# Nanobody edits against an RpiB/LacA/LacB family sugar-phosphate isomerase

The target is an RpiB/LacA/LacB family sugar-phosphate isomerase from an unclassified Spiroplasma.

Target sequence: MKIAIGALNVSKEYYEELVKFIEKELKLTVSSKFVDENIVKVNKKINSLLENKFVDLAVMIEPFGIASFMIGSKNKNVICAPACDELTAKMTKRHNNSNLLIIASAITGLEMAKQISKNFLTTPYDGGRHQVRVDMLKSLLEGE

Starting nanobody, numbered sequentially along the chain: EVQLVESGGGLVQAGGSLRLSCVASGIDVEEDVLAWYRQPPGNERDWVATIYEDETRYADSVKGRFTVSRDNAKNTLYLQMNSLEPEDTATYYCWDFDDRIWGQGTLVTVSS

Predicted starting complex, target first:
């Protein structure tokens, strides 16, 4: 499993602690890391890597999470989920096959972000009947 | 502001070789996920090759014959096409996945 993690410069210290947790405590490989001041540029790179399967999952860290959600929602190959708690992170993986987690660093405390990231990165997708809904949602971007 | 311009297309005999170029502006080719597509006459665009950092991927129909590469100093993406077949006749496009931009295309015709 390959993981990308992106952040804005203003969230860099938060990002560094979360990467450390993912690599050291979850023992997962972060294959792509981006920190930049331009939120559109970072999200475009993350979305491109997800679309092309160069990474399987991604985490985007920014103060409020809204711009990243708006950008990710325009790509039919990205199923982005703004984090609010560890149950939401688990269920968005299980039921929606989400591949991009968005963490609002100015709102979500770092210890909660660690739990959100753990649940998102380690919970498998359930598939089955949920795929029908996921396919319907994807088709909305294809012109209907 | 982002622009991709393909060149190097032309007429070539079967078994021959051709190198296509895609000159980019407004992006850095070393940082983006870039691809070549082709559109055979009367058909839809087909994926040919993708490059990101040191990883390349190829469609089965071109694997072993085509090589995608880039020159970061010239901000240029290349497609080296060897052992060309008439079925390779198409308009070839470069594509930037990050910015979702196509080039204008360059025509390759492979004669028997």
């Amino acid at each position: 499993m390959k993981i990308a993690i992106g952040a804005l410069n203003v969230s860099k210290e938060y990002y560094e602690e979360l990467v450390k947790f993912i690599e050291k405590e979850l023992k997962l490989t972060v294959s792509s890391k981006f920190v930049d001041e331009n939120i559109v540029k970072v999200n475009k790179k993350i979305n491109s890597l997800l679309e092309n399967k160069f990474v399987d999952l991604a985490v985007m860290i920014e103060p409020f999470g809204i711009a990243s959600f708006m950008i990710g929602s325009k790509n039919k190959n990205v199923i982005c989920a703004p984090a609010c708690d560890e149950l939401t992170a688990k269920m968005t993986k299980r039921h929606n096959n989400s591949n991009l987690l968005i963490i609002a660093s100015a709102i979500t405390g770092l210890e909660m972000a660690k739990q959100i990231s753990k649940n998102f990165l380690t919970t498998p997708y359930d598939g089955g009947r949920h795929q029908v809904r996921v396919d319907m949602l994807k088709s909305l971007l294809e012109g209907e | 502001e982002v622009q991709l311009v393909e060149s190097g297309g032309g007429l070539v005999q079967a078994g021959g070789s051709l190198r296509l170029s895609c000159v980019a502006s407004g992006i850095d080719v070393e940082e983006d996920v870039l691809a070549w597509y082709r559109q055979p006459p009367g058909n839809e665009r087909d994926w040919v090759a993708t490059i990101y950092e040191d990883e390349t991927r190829y469609a089965d129909s071109v694997k072993g014959r085509f090589t995608v590469s880039r020159d970061n100093a010239k901000n240029t993406l290349y497609l080296q096409m060897n052992s060309l077949e008439p079925e390779d006749t198409a308009t070839y496009y470069c594509w930037d996945f990050d910015d979702r931009i196509w080039g204008q295309g360059t025509l390759v015709t492979v004669s028997s």

All structures and changes in binding described here are computed predictions, not measurements.

## F97T

The starting nanobody is the first template. Its Phe97, in CDR3, rests against Glu51 and Asn52 on a target helix. With threonine there, the variant is predicted to bind worse. No reliable pose emerges, perhaps because a short side chain cannot cover the same surface.

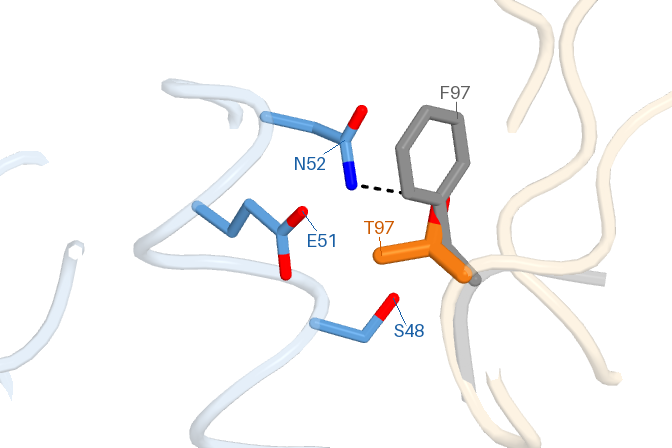
F97T beside target Ser48, Glu51 and Asn52, with the old side chain gray, the new one orange and target residues blue. Throughout, dashed lines are the polar contacts of just the one model drawn; some don't hold up in repeat predictions, and the text doesn't count them.

## D32N

Asp32 in CDR1 forms a salt bridge with target Lys45. Changing it to asparagine leaves predicted binding about the same, and the template stays. The neutral amide only grazes Lys45, so the bridge seems to contribute little.

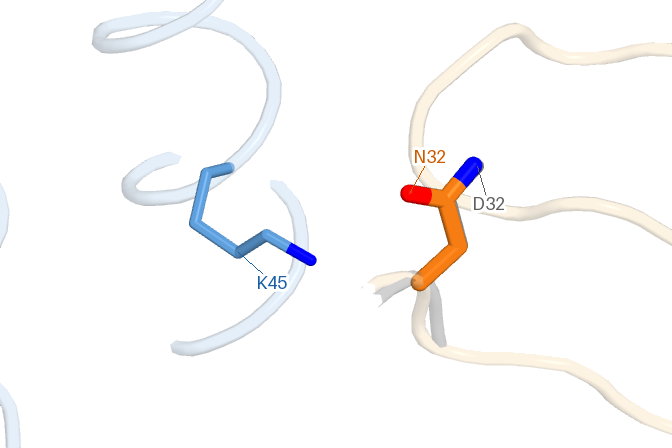
D32N beside target Lys45.

## D32Y

Tyrosine takes the place of the same aspartate and its bridge to Lys45. This edit is predicted to weaken binding. The ring makes only glancing contact with target Lys41 and Lys45. Since asparagine is tolerated, bulk is a likelier cause than lost charge.

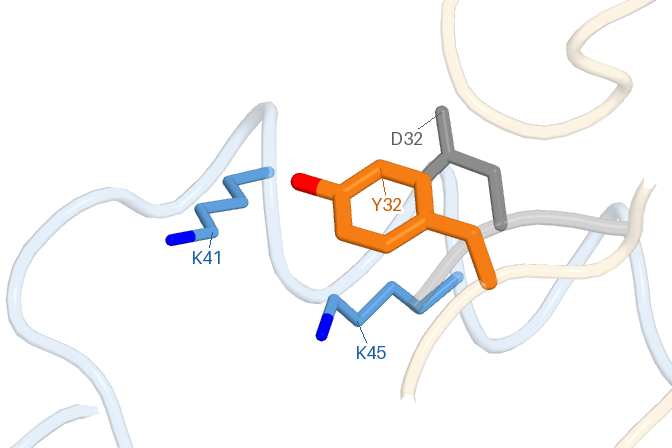
D32Y beside target Lys41 and Lys45.

## R57F

Arg57 in CDR2 hydrogen-bonds to the backbone of target Asn52 and Lys53 and lies against target Phe54. The phenylalanine variant is predicted to bind far worse and has no dependable pose. The ring cannot donate those hydrogen bonds, which may explain the loss.

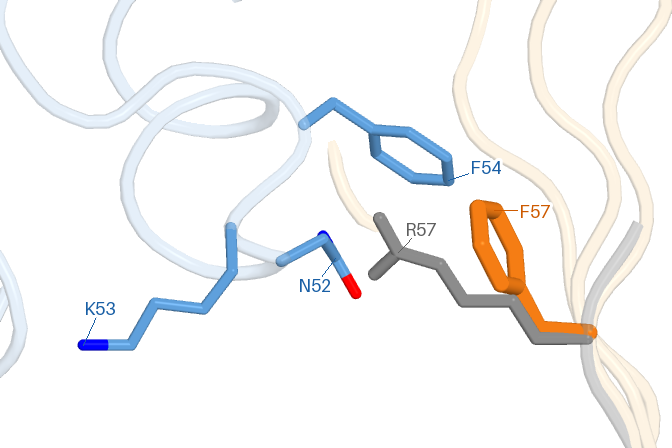
R57F laid onto the template's pose, with target Asn52, Lys53 and Phe54.

## D98A

Asp98 in CDR3 makes a salt bridge with target Lys45 and a hydrogen bond to target Ser48. Trimming it to alanine is predicted to strengthen binding, and this variant becomes the template.

Ala98 sits against target Lys44 and Lys45. The binder's Glu31 trades its backbone hydrogen bond to Lys45 for a salt bridge, while its Asp32 loses the bridge to that lysine. The binder's Tyr52 also gains a hydrogen bond to target Ser32. A small, neutral residue may let the loops settle more comfortably without the cost of stripping water from a carboxylate.

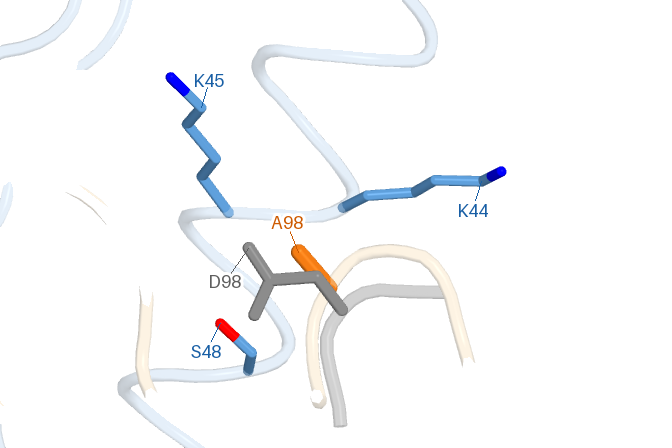
D98A beside target Lys44, Lys45 and Ser48.

## V33I

Val33 in CDR1 nestles against target Ser48, Asn52 and Phe54. Isoleucine here is predicted to bind worse. It keeps those contacts and reaches target Leu49, and the binder's Asp32 regains its bridge to Lys45. The contacts do not explain the decline, though crowding is possible.

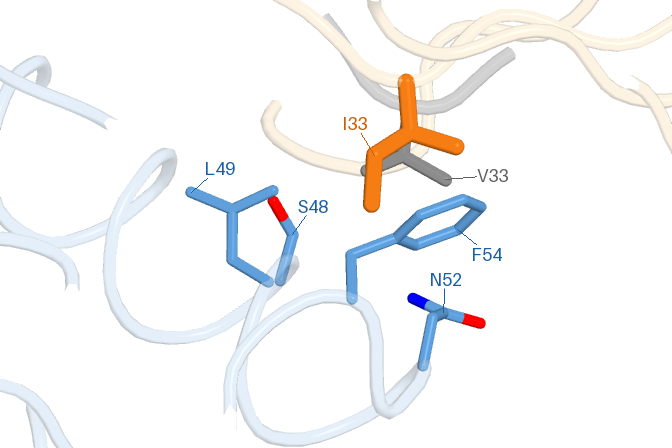
V33I among target Ser48, Leu49, Asn52 and Phe54.

## R100Y

Arg100 in CDR3 forms a salt bridge with target Glu51. Substituting tyrosine is predicted to weaken binding greatly. The complex has no trustworthy pose, suggesting that the charge pair helps position the nanobody.

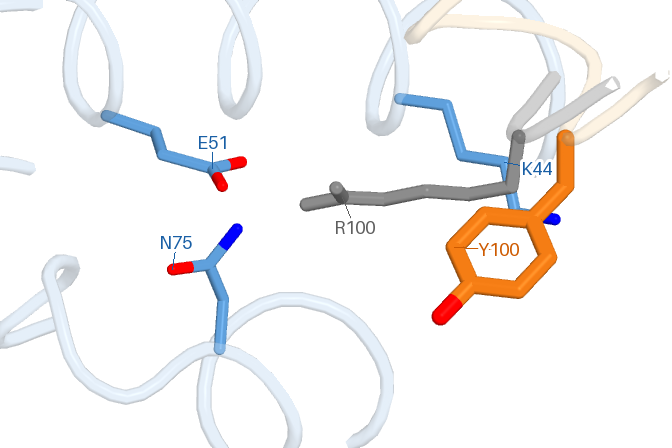
R100Y near target Lys44, Glu51 and Asn75.

## Y52E

Tyr52 in CDR2 covers target Leu49 and Phe54 and hydrogen-bonds to target Ser32. With glutamate instead, the nanobody is predicted to bind much worse. No credible pose is found. The edit removes a ring and brings charge to a hydrophobic patch, and both are probably costly.

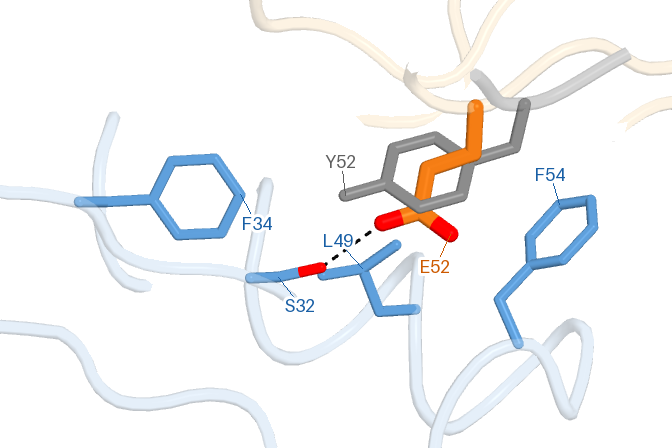
Y52E near target Ser32, Phe34, Leu49 and Phe54.

## R57S

Serine replaces Arg57, the binder's link to target Phe54 and the backbone of Asn52 and Lys53. The edit is predicted to weaken binding sharply. Ser57 holds no lasting contact with the target, and the binder's Ala98 loses touch with Lys45. Serine can donate a hydrogen bond but is probably too short to reach.

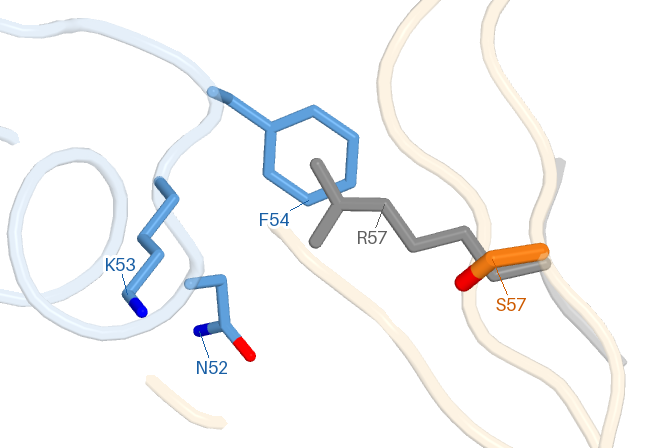
R57S near target Asn52, Lys53 and Phe54.

## R57M

Methionine, long and flexible, replaces the arginine that bonds to the target backbone and leans on Phe54. This variant is predicted to bind far worse. Met57 still touches Phe54, and the binder's Val33 picks up target Leu49, but the hydrogen bonds are gone. Packing alone appears insufficient here.

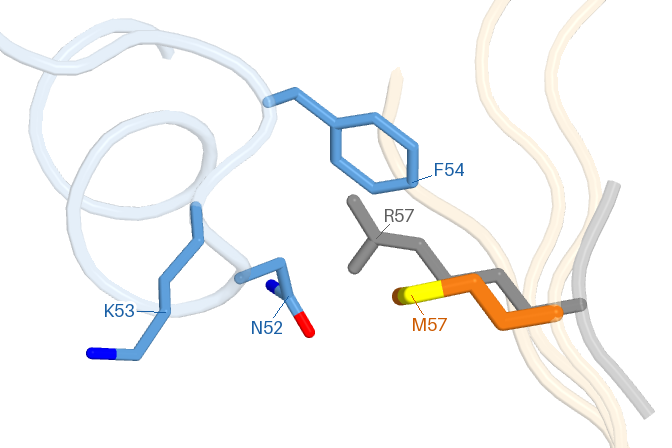
R57M beside target Asn52, Lys53 and Phe54.

## F97Y

This edit adds a hydroxyl to the binder's Phe97, which lies along target Glu51 and Asn52. Predicted binding is essentially unchanged, so the template keeps phenylalanine. Tyr97 retains only the Asn52 contact. Set beside the threonine variant, this suggests that the ring is what matters.

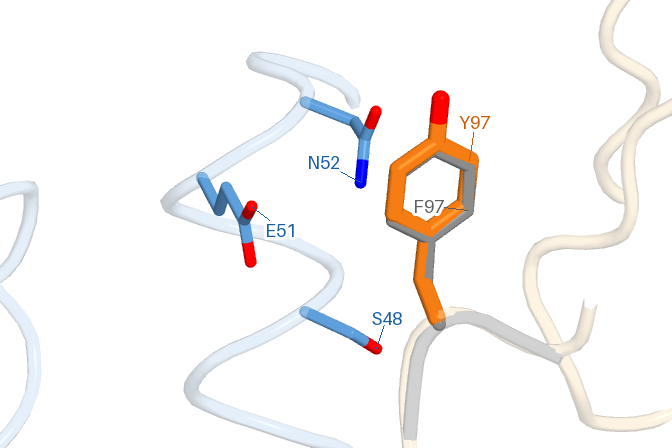
F97Y beside target Ser48, Glu51 and Asn52.

## R57V

Short, branched valine stands in for Arg57 and its contacts with target Asn52, Lys53 and Phe54. The variant is predicted to bind worse. Val57 makes no stable contact, and the binder's Ala98 parts from target Lys45. Missing backbone hydrogen bonds are again the likely cause, though the contacts do not show why valine costs less than the other replacements.

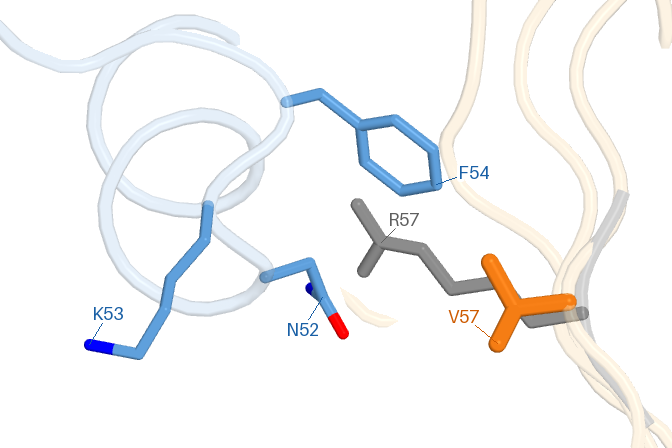
R57V near target Asn52, Lys53 and Phe54.

## Y52H

Histidine replaces the binder's Tyr52, which bonds to target Ser32 and covers Leu49 and Phe54. This edit is predicted to weaken binding. His52 keeps the packing but not the hydrogen bond, while the binder's Glu31 and Val33 gain contacts with target Phe34 and Leu49, respectively. The smaller, more polar ring seems to do only part of tyrosine's job.

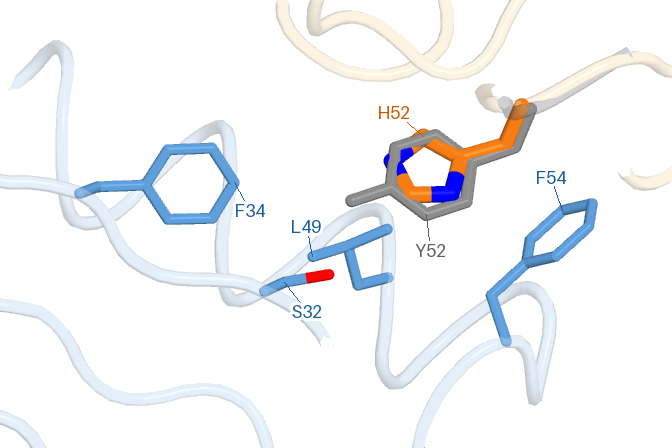
His52 of the Y52H variant near target Ser32, Phe34, Leu49 and Phe54.

## Y52V

Valine takes over from the same tyrosine, the partner of target Ser32, Leu49 and Phe54. The result is predicted to bind much worse. No convincing pose remains. Hydrophobicity alone seems inadequate, and a ring's breadth and reach are probably needed.

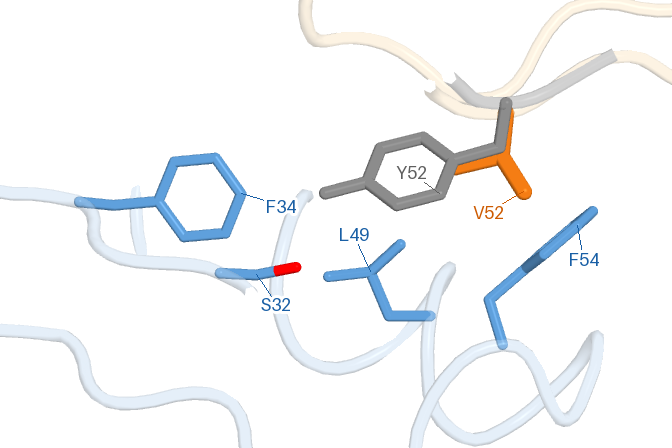
Y52V laid onto the template's pose, with target Ser32, Phe34, Leu49 and Phe54.

## D32N on the D98A template

In this template, the binder's Asp32 only brushes target Lys45. Asparagine is now predicted to strengthen binding, and the edit is carried forward.

Asn32 touches Lys45 just as lightly, and the binder's Ala98 loses contact with that lysine, so the contacts do not account for the gain. Neutralizing a charge may pay off once its salt bridge is gone. An edit that makes no predicted difference in one template can therefore help in another.

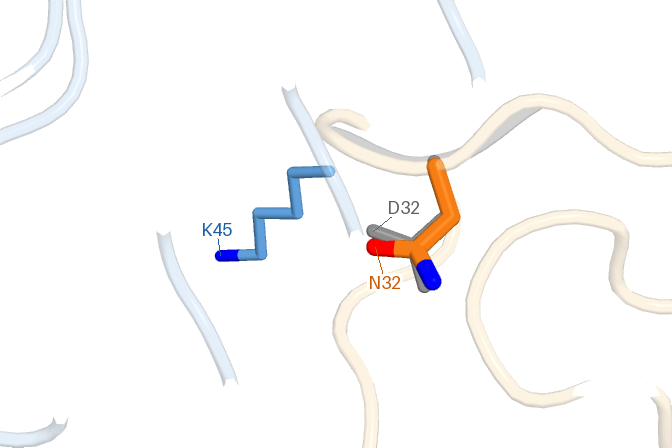
D32N in the D98A template, beside target Lys45.

## E53R

Glu53 in CDR2 only skims target Ser31 and Ser32. With arginine there, the variant is predicted to bind better and becomes the template. Arg53 hydrogen-bonds to the backbone of target Ser31. Its length and donor groups likely let it reach a carbonyl that glutamate cannot satisfy.

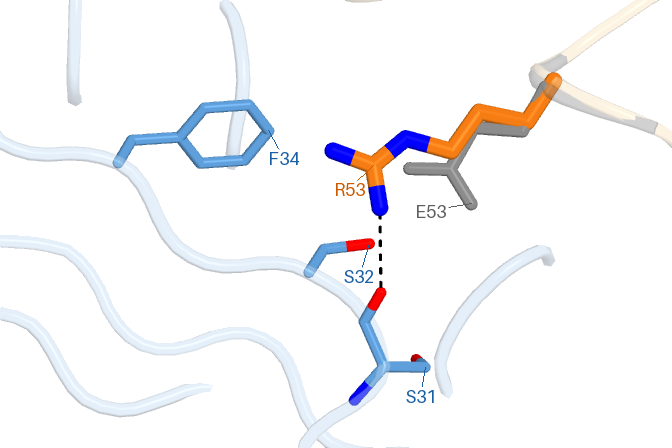
E53R beside target Ser31, Ser32 and Phe34.

## R100N

Asparagine replaces the binder's Arg100, the salt-bridge partner of target Glu51. The edit is predicted to weaken binding severely. Asn100 has no persistent contact with the target. The binder's Phe97 gains contacts with target Ser48 and Glu51, while its Val33 loses Leu49. As with tyrosine, the missing positive charge is the likely cause.

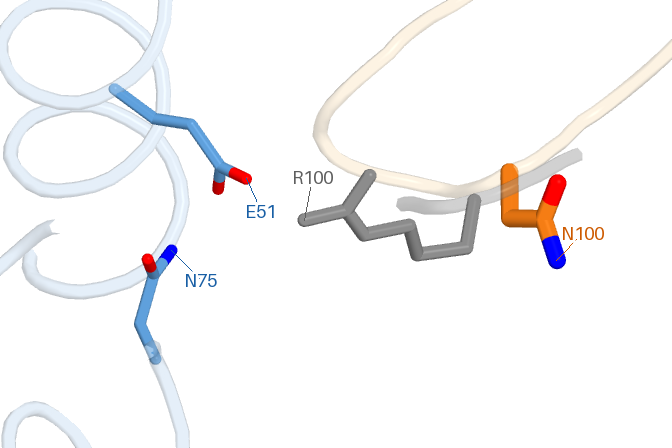
R100N near target Glu51 and Asn75.

## D32N+E53R+D98A

The best design overall carries D32N+E53R+D98A. It is predicted to bind far better than the starting nanobody, and its interface is modelled with confidence.

Final sequence: EVQLVESGGGLVQAGGSLRLSCVASGIDVEENVLAWYRQPPGNERDWVATIYRDETRYADSVKGRFTVSRDNAKNTLYLQMNSLEPEDTATYYCWDFADRIWGQGTLVTVSS

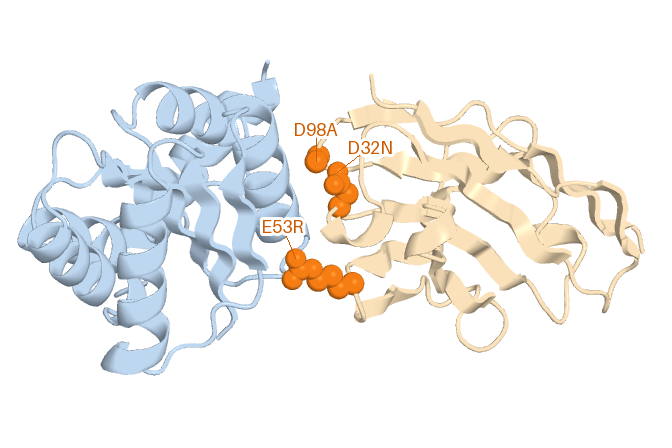
The final complex, with the target pale blue, the binder pale orange and side chains that differ from the start shown as orange spheres.

## What the predictions favor

The interface centers on target Phe54, which the binder surrounds with Val33, Thr50, Tyr52, Glu55 and Arg57. The predictions favor tyrosine at binder position 52, covering target Leu49 and Phe54 while bonding to Ser32. They prefer valine to isoleucine at 33, and an aromatic ring at 97 against target Asn52. Thr50 and Glu55, which also pairs with target Lys2 in the final design, remain untested.

Arginine is favored at three binder positions: 57 for the backbone of target Asn52 and Lys53, 100 for the charge of target Glu51, and 53 for the backbone of target Ser31. Near target Lys44 and Lys45, the predictions prefer compact, neutral side chains to aspartate: alanine at 98 and, with that in place, asparagine at 32.

They argue against replacing Arg57 or Arg100, shrinking the rings at 52 or 97, and adding bulk at 32 or 33. Salt bridges need judging individually, since the one to target Glu51 appears central while the aspartate bridges to Lys45 appear dispensable.